User: The target is a polymerase nucleotidyl transferase domain-containing protein from unclassified Elusimicrobiota, possibly just one domain.

Target sequence: MSKKEILKTKQIIQKLFLSKNLRLDNIVIYGSSIKKLQNPDSDIDIMVISKDLRNKDIFEKIQLTRGIHRELVRQIKKPIDILYYSDKEWNNNSSLIVNIAKNEGFSLLK

Starting nanobody, numbered sequentially: EVQLVESGGGLVQTGDSLRLSCAASGSVSSLNNMAWFRQAPGKQRELVARVDSEGETSYADFAKVRFTISRDTAKQTVYLQMSSLRPEDTAVYYCAVSKDNRAYWGQGTQVTVSS

Here is the predicted structure of the unmutated complex.
């Protein structure tokens, strides 16, 4: 990912979380995009962490965050893979993909 | 992988009933939550109803009275019974299954309600 793409990704997610009255705890970029591979066909892999997603299933999370993926794809013009976690899900480290993001990922807010 | 096939959509008149079906296949089980979403032209996709692994359901406010979600776990199939249909229910209806904090979607089935 370029520096422009990183900044735009951060700005879009911050703006839309604010407009939805959702707190934003972190944004983590991971996978091939963090390894500085400039492939036009590679996905941009994003995790978004919010305490307002505690005790929400994926369908409730999708309803709360609707429109973010579409706006990212519209502006970044690359395939976007985005996952939403609560702070408790992120901290419990219960899945392989979260471990990968913690160990290899790049935080946009910290 | 996960595959979802919706069926049962079509053109109906105001006041009609319609039953949507969604068959899931691949790496899914009765432990995976399932849902129906819909997307009307020019609008964002919205949750209609969901059912969890214990059979508990919840509905959007517009669906609470007129729509019923159910599942047949032996067939890995989820249904949406729609009654008293109105023109504002016109949308593409999408089936979804949850797995590993991700949603997997079907292709959608068009429901059109004429006045």

Reply: All structures and binding effects here come from computation, not measurement.

User: Would changing the binder's serine 98 to asparagine and alanine 103 to lysine hurt its grip?

Reply: Yes, predicted binding weakens greatly. In CDR3, Ser98 rests against target Phe59, while Ala103 grazes Ile58, Phe59 and Ile62. This candidate has no reliable placement; larger polar groups may suit that hydrophobic patch poorly.

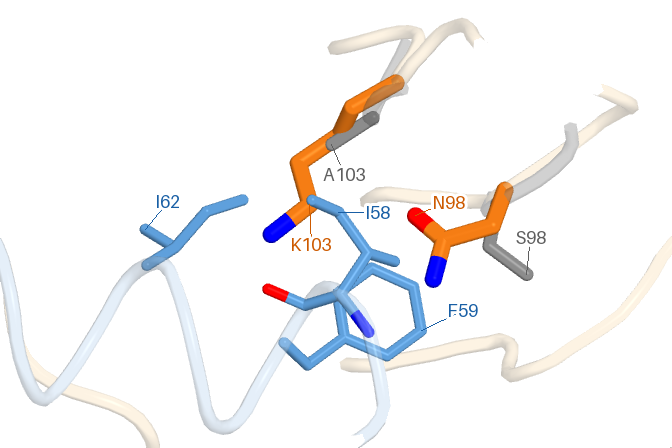
Serine 98 to asparagine and alanine 103 to lysine, overlaid on the starting pose near Ile58, Phe59 and Ile62, with old side chains gray, new ones orange and target residues blue. Only one of the repeated predictions is pictured each time, with dashes for its possible hydrogen bonds; the text goes by what most predictions agree on, which may be fewer bonds.

User: With arginine 50 to tyrosine and alanine 103 to proline, does the binder become less sticky?

Reply: No, it is predicted to become stickier, making this the current lead. In CDR2, Tyr50 gives up arginine's salt bridge to target Asp57 but reaches Phe59 and hydrogen-bonds to Glu60. Pro103 settles against target Ile62. Either substitution could be responsible.

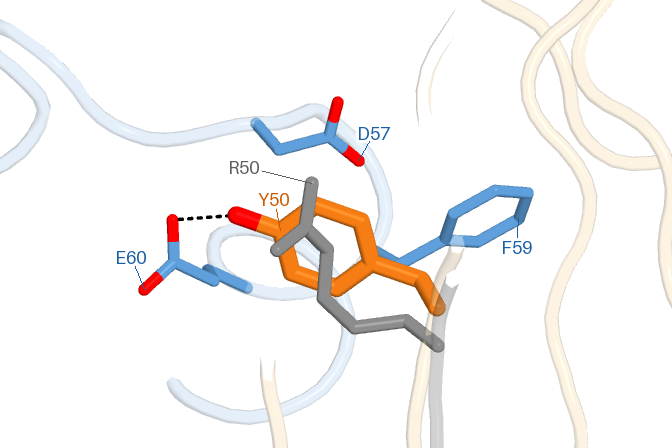
Arginine 50 to tyrosine, beside target Asp57, Phe59 and Glu60.

User: Are alanine 96 to tyrosine and arginine 102 to tryptophan together enhancing, neutral or detrimental for affinity?

Reply: Strongly detrimental, by prediction. Ala96 sits against target Phe59, and Arg102 forms a salt bridge with target Asp81. The candidate's pose is uncertain, but tyrosine may crowd the former, and tryptophan cannot supply the charge.

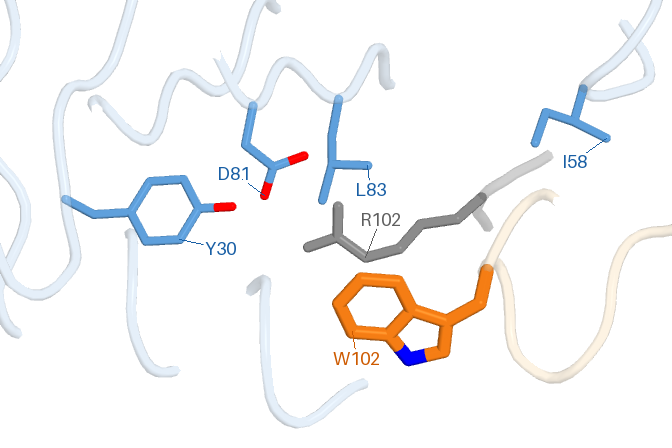
Arginine 102 to tryptophan, overlaid on the lead's pose near target Asp81 and Leu83.

User: Do serine 98 to isoleucine and arginine 102 to methionine make a weaker or stronger partner?

Reply: Much weaker in the model, with no dependable pose. Isoleucine adds bulk where Ser98 meets target Ile58 and Phe59, and uncharged methionine cannot replace the salt bridge to Asp81.

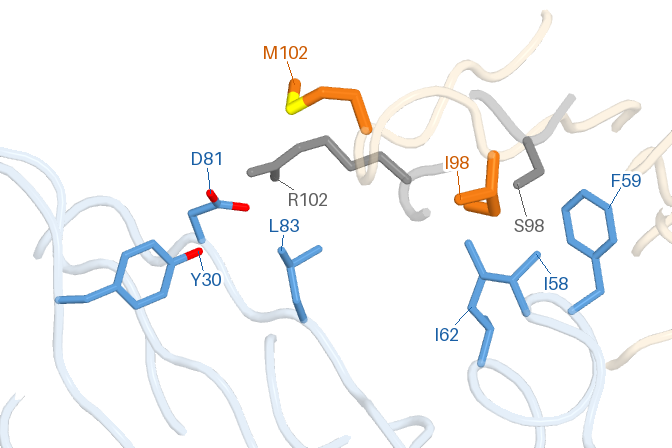
Serine 98 to isoleucine and arginine 102 to methionine, overlaid near target Ile58, Phe59 and Asp81.

User: Does tyrosine 50 to leucine leave binding intact?

Reply: No, it severely impairs predicted binding. Leucine still touches target Asp57 and Glu60, but loses the Phe59 contact and the hydrogen bond to Glu60. This lone substitution suggests that tyrosine's ring and hydroxyl suit a site that is both aromatic and acidic.

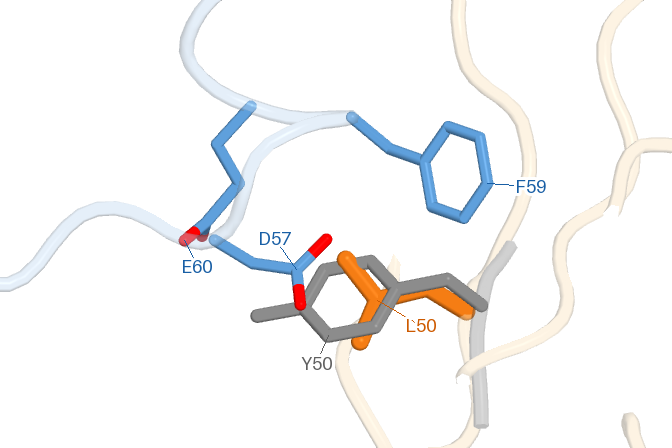
Tyrosine 50 to leucine, beside target Asp57, Phe59 and Glu60.

User: Would asparagine 33 to serine, tyrosine 50 to arginine and proline 103 to alanine tighten or loosen the grip?

Reply: Loosen it, the prediction says. In CDR1, Ser33 preserves the hydrogen bond to target Asp57. Arg50 forms salt bridges with target Asp57 and Glu60 but leaves Phe59, and Ala103 trades Ile62 for Phe59. Charge pairing apparently does not make up the difference.

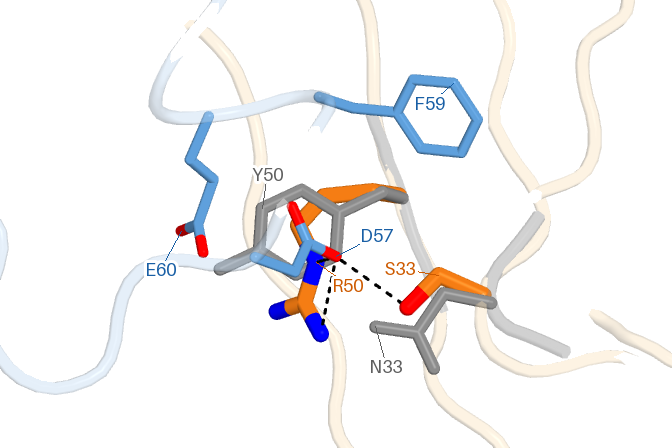
Tyrosine 50 to arginine and asparagine 33 to serine, near target Asp57, Phe59 and Glu60.

User: Would alanine 96 to aspartate hurt the grip?

Reply: Yes, computed binding falls sharply, and no trustworthy pose emerges. Alanine's methyl group lies against target Phe59, where aspartate would probably bury an unpaired charge.

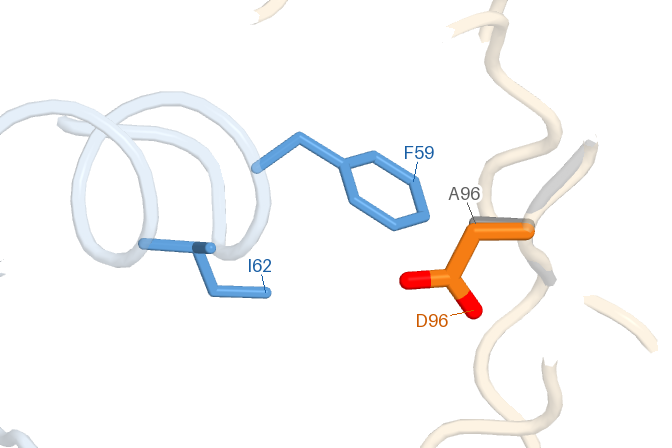
Alanine 96 to aspartate, overlaid on the lead's pose near target Phe59 and Ile62.

User: With proline 103 to aspartate, is the binder less sticky?

Reply: Yes, far less by prediction, and its placement is uncertain. Proline offers target Ile62 a nonpolar ring and restrains the binder's loop. Aspartate plausibly sacrifices both advantages.

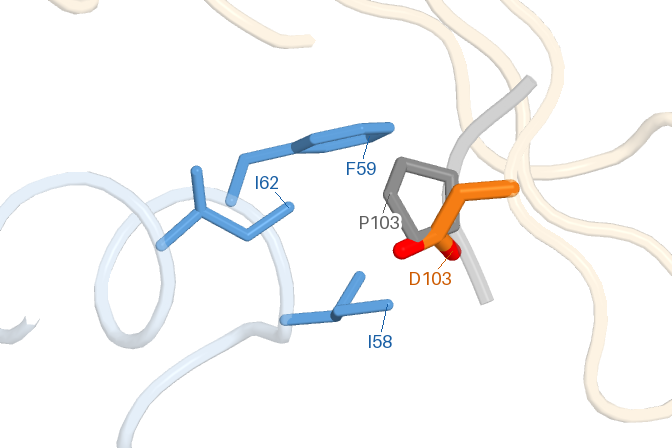
Proline 103 to aspartate, overlaid near target Ile58, Phe59 and Ile62.

User: How would you classify asparagine 32 to glycine, asparagine 33 to serine and threonine 57 to glycine, taken together?

Reply: Enhancing for predicted affinity, so this becomes the current lead. Ser33 keeps asparagine's hydrogen bond to target Asp57 and its contact with Phe59. Binder positions 32 and 57 have no lasting contact with the target before or after, so contacts do not explain the gain.

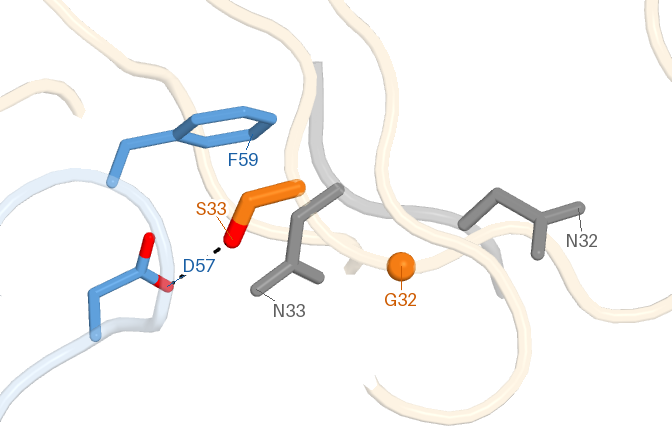
Asparagine 32 to glycine and asparagine 33 to serine, with target Asp57 and Phe59.

User: Is the partner weaker or stronger with serine 33 to asparagine, alanine 35 to methionine and tyrosine 50 to asparagine?

Reply: Much weaker, as modelled, without a credible pose. In the current lead, all these positions touch target Phe59. Asn33 worked earlier, so suspicion falls on methionine's bulk or the missing tyrosine ring.

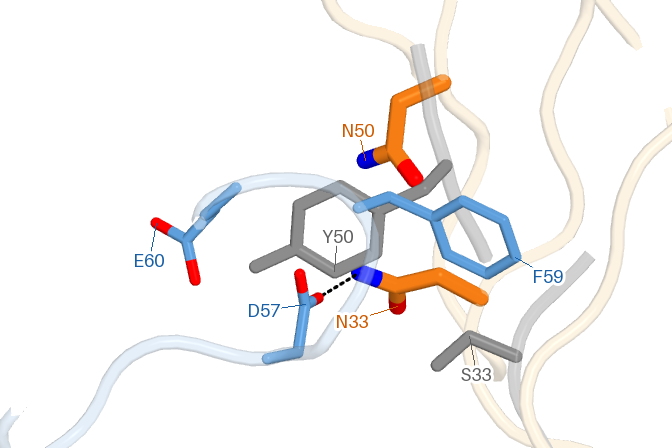
Tyrosine 50 to asparagine and serine 33 to asparagine, near target Asp57, Phe59 and Glu60.

User: Do tyrosine 50 to lysine and alanine 96 to tyrosine leave binding intact?

Reply: No, they badly impair predicted binding and leave the pose unresolved. Lysine could complement target Asp57 and Glu60, but offers Phe59 no ring, while Tyr96 may be too large for alanine's niche.

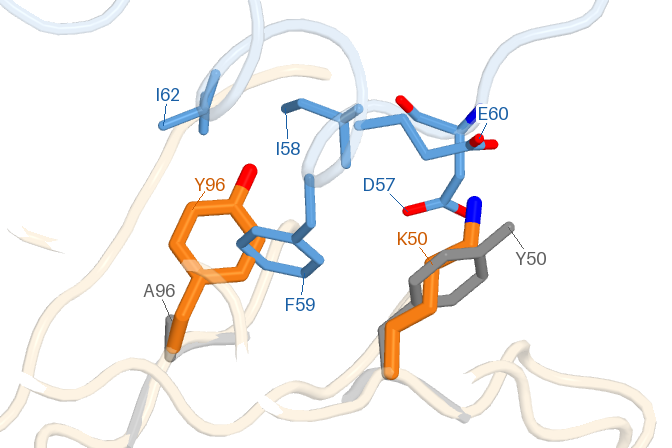
Tyrosine 50 to lysine and alanine 96 to tyrosine, overlaid near target Asp57, Phe59 and Glu60.

User: Would serine 33 to alanine, tyrosine 50 to valine and asparagine 101 to valine tighten or loosen the grip?

Reply: Loosen it greatly, in the model. These positions lose their hydrogen bonds to target Asp57, Glu60 and Tyr85, respectively. Ala33 and Val50 still touch target Phe59, suggesting that nonpolar contact alone is insufficient.

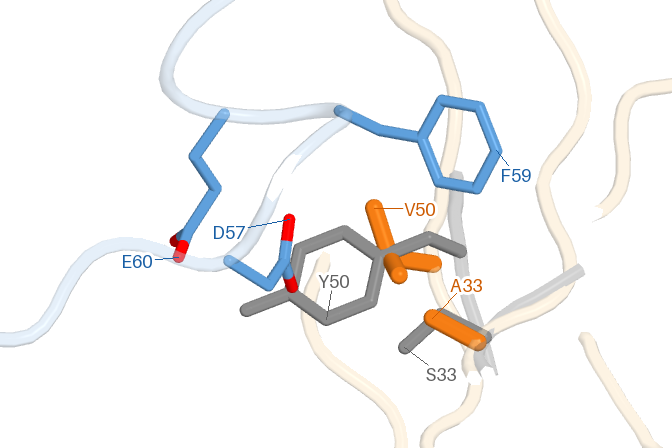
Tyrosine 50 to valine and serine 33 to alanine, near target Asp57, Phe59 and Glu60.

User: Would methionine 34 to tyrosine and alanine 96 to valine hurt the grip?

Reply: Yes, predicted binding weakens greatly. Position 34 still only brushes target Phe59, and Val96 touches it as alanine did. The contacts offer no explanation, though added bulk could strain the binder.

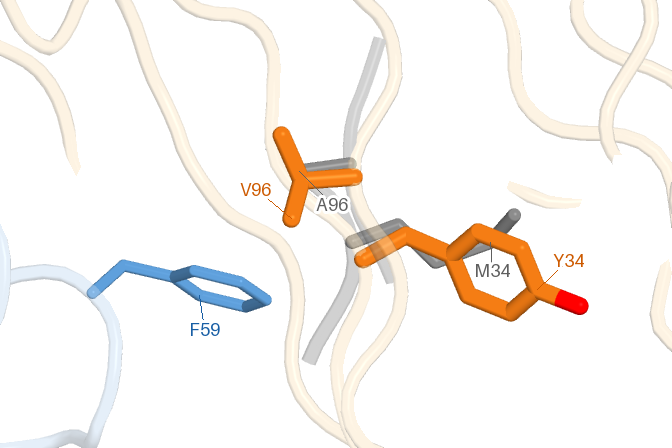
Methionine 34 to tyrosine and alanine 96 to valine, beside target Phe59.

User: With serine 98 to glycine, does the binder become less sticky?

Reply: No, it is computed to be stickier and becomes the current lead. Glycine only skims target Ile58 and Phe59, where serine made firmer contact. Meanwhile, binder Asn101 exchanges a hydrogen bond to target Tyr85 for one to Lys61. Removing the side chain may let CDR3 settle more comfortably.

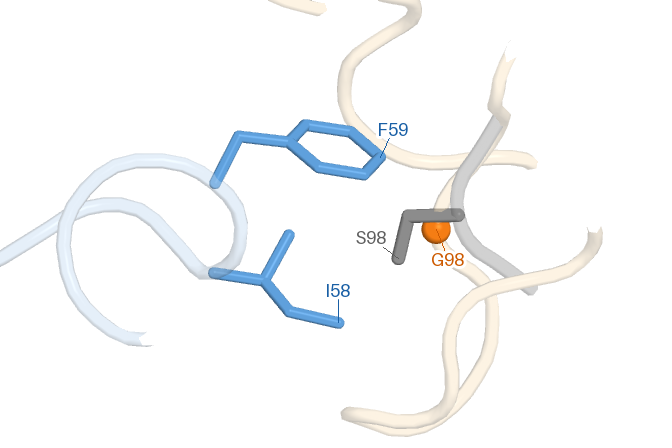
Serine 98 to glycine, beside target Ile58 and Phe59.

User: Are serine 33 to isoleucine, alanine 35 to serine and arginine 102 to tyrosine enhancing, neutral or detrimental together?

Reply: Strongly detrimental, by prediction, with no convincing pose. Isoleucine cannot keep the hydrogen bond to target Asp57, serine brings polarity beside Phe59, and tyrosine cannot form the Asp81 salt bridge. Their separate effects are unknown.

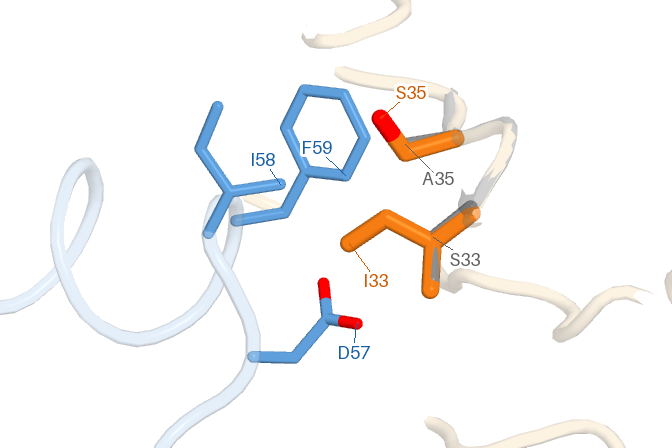
Serine 33 to isoleucine and alanine 35 to serine, overlaid near target Asp57, Ile58 and Phe59.

User: Do serine 33 to asparagine, asparagine 101 to glutamine and proline 103 to alanine make a weaker or stronger partner?

Reply: Weaker, the model suggests. Asn33 retains serine's contacts, but the longer Gln101 loses the hydrogen bonds to target Lys61 and the Tyr84 backbone. Ala103 merely grazes target Ile58 and Ile62, which proline engaged.

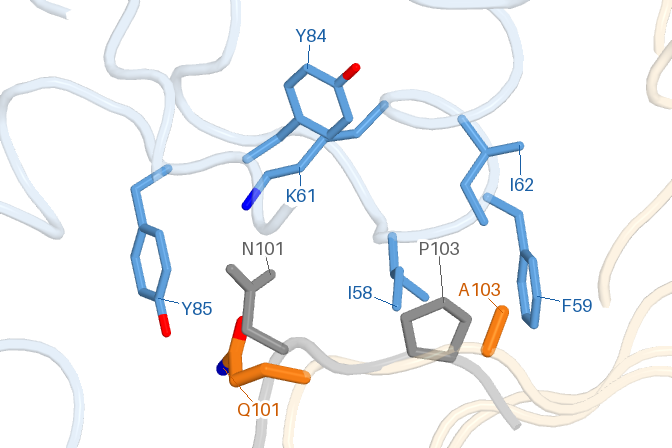
Asparagine 101 to glutamine and proline 103 to alanine, near target Ile58, Lys61, Ile62 and Tyr84.

User: Do tyrosine 50 to arginine and asparagine 101 to leucine leave binding intact?

Reply: No, predicted binding drops steeply. Arg50 regains the salt bridge to target Asp57 but loses Phe59. Leu101 still lies against target Tyr85, yet lacks the amide for hydrogen bonding to Lys61 and Tyr84.

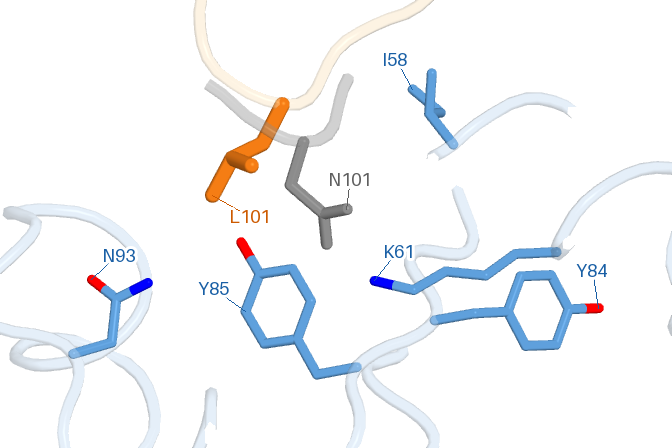
Asparagine 101 to leucine, near target Lys61, Tyr84 and Tyr85.

User: Would alanine 96 to leucine and proline 103 to valine tighten or loosen the grip?

Reply: They are expected to loosen it. Both keep their hydrophobic contacts, and Val103 adds target Phe59. However, binder framework residues Phe37, Gln44 and Leu47 lose contact with target Ile62, Arg66 and Phe59, respectively, perhaps because the extra bulk shifts the binder.

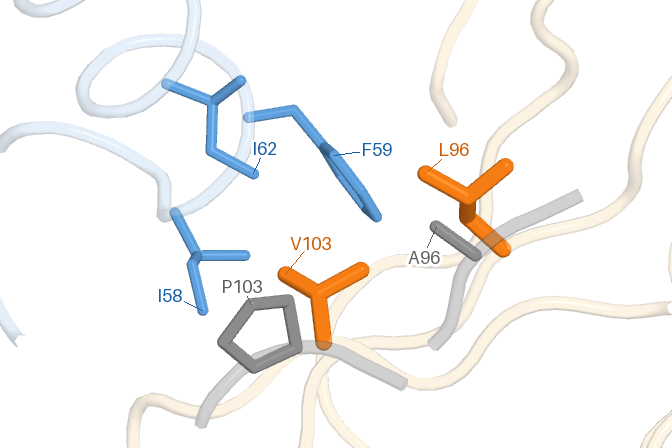
Alanine 96 to leucine and proline 103 to valine, near target Ile58, Phe59 and Ile62.

User: Would valine 97 to isoleucine and arginine 102 to threonine hurt the grip?

Reply: Yes, considerably, according to the prediction. Position 97 remains marginal to target Phe59, while Thr102 loses the Asp81 salt bridge and scarcely reaches Leu83. Binder Gln44 also moves from target Arg66 to His69. Losing arginine seems the likelier cause, though it is not isolated.

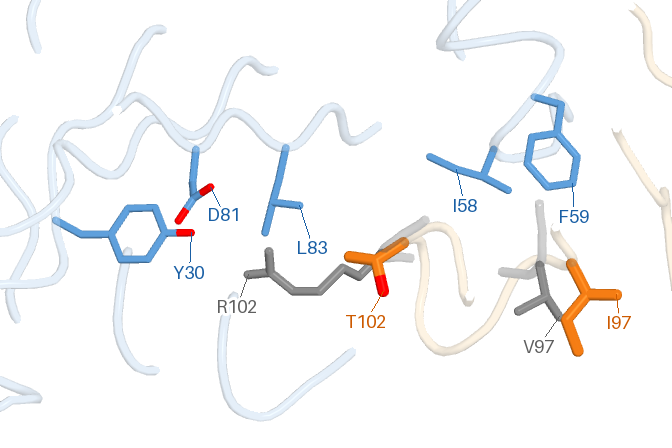
Valine 97 to isoleucine and arginine 102 to threonine, near target Phe59, Asp81 and Leu83.

User: Which design is best overall, and what does this target want?

Reply: The best carries Gly32, Ser33, Tyr50, Gly57, Gly98 and Pro103. It has a confidently modelled interface and is predicted to bind far better than the start.

Final sequence: EVQLVESGGGLVQTGDSLRLSCAASGSVSSLGSMAWFRQAPGKQRELVAYVDSEGEGSYADFAKVRFTISRDTAKQTVYLQMSSLRPEDTAVYYCAVGKDNRPYWGQGTQVTVSS

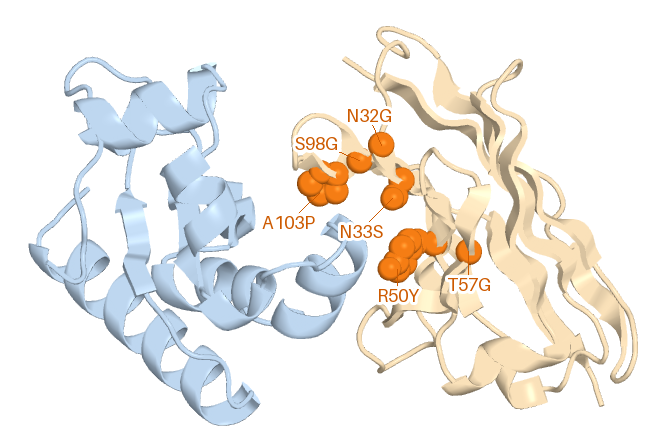
The final complex, with the target pale blue, the binder pale orange and changed side chains as orange spheres.

The predictions favor a close nonpolar fit around target Ile58, Phe59 and Ile62, supplied by binder Ala35, Phe37, Leu47, Ala96, Pro103 and Trp105, with glycine leaving room at 98. Tyr50 suits the boundary, touching target Phe59 while hydrogen-bonding to Glu60.

Around that patch, they favor specific polar partners: binder Ser33 or Asn33 for target Asp57, Asn101 for Lys61 and the Tyr84 backbone, Arg102 for Asp81, and Gln44 and the Arg45 backbone for Arg66.

Avoid aspartate at binder positions 96 and 103, and leucine at 50. Enlarging 35, 96 or 98, or replacing Asn101 or Arg102, also looks unfavorable, although that evidence comes mostly from combined substitutions.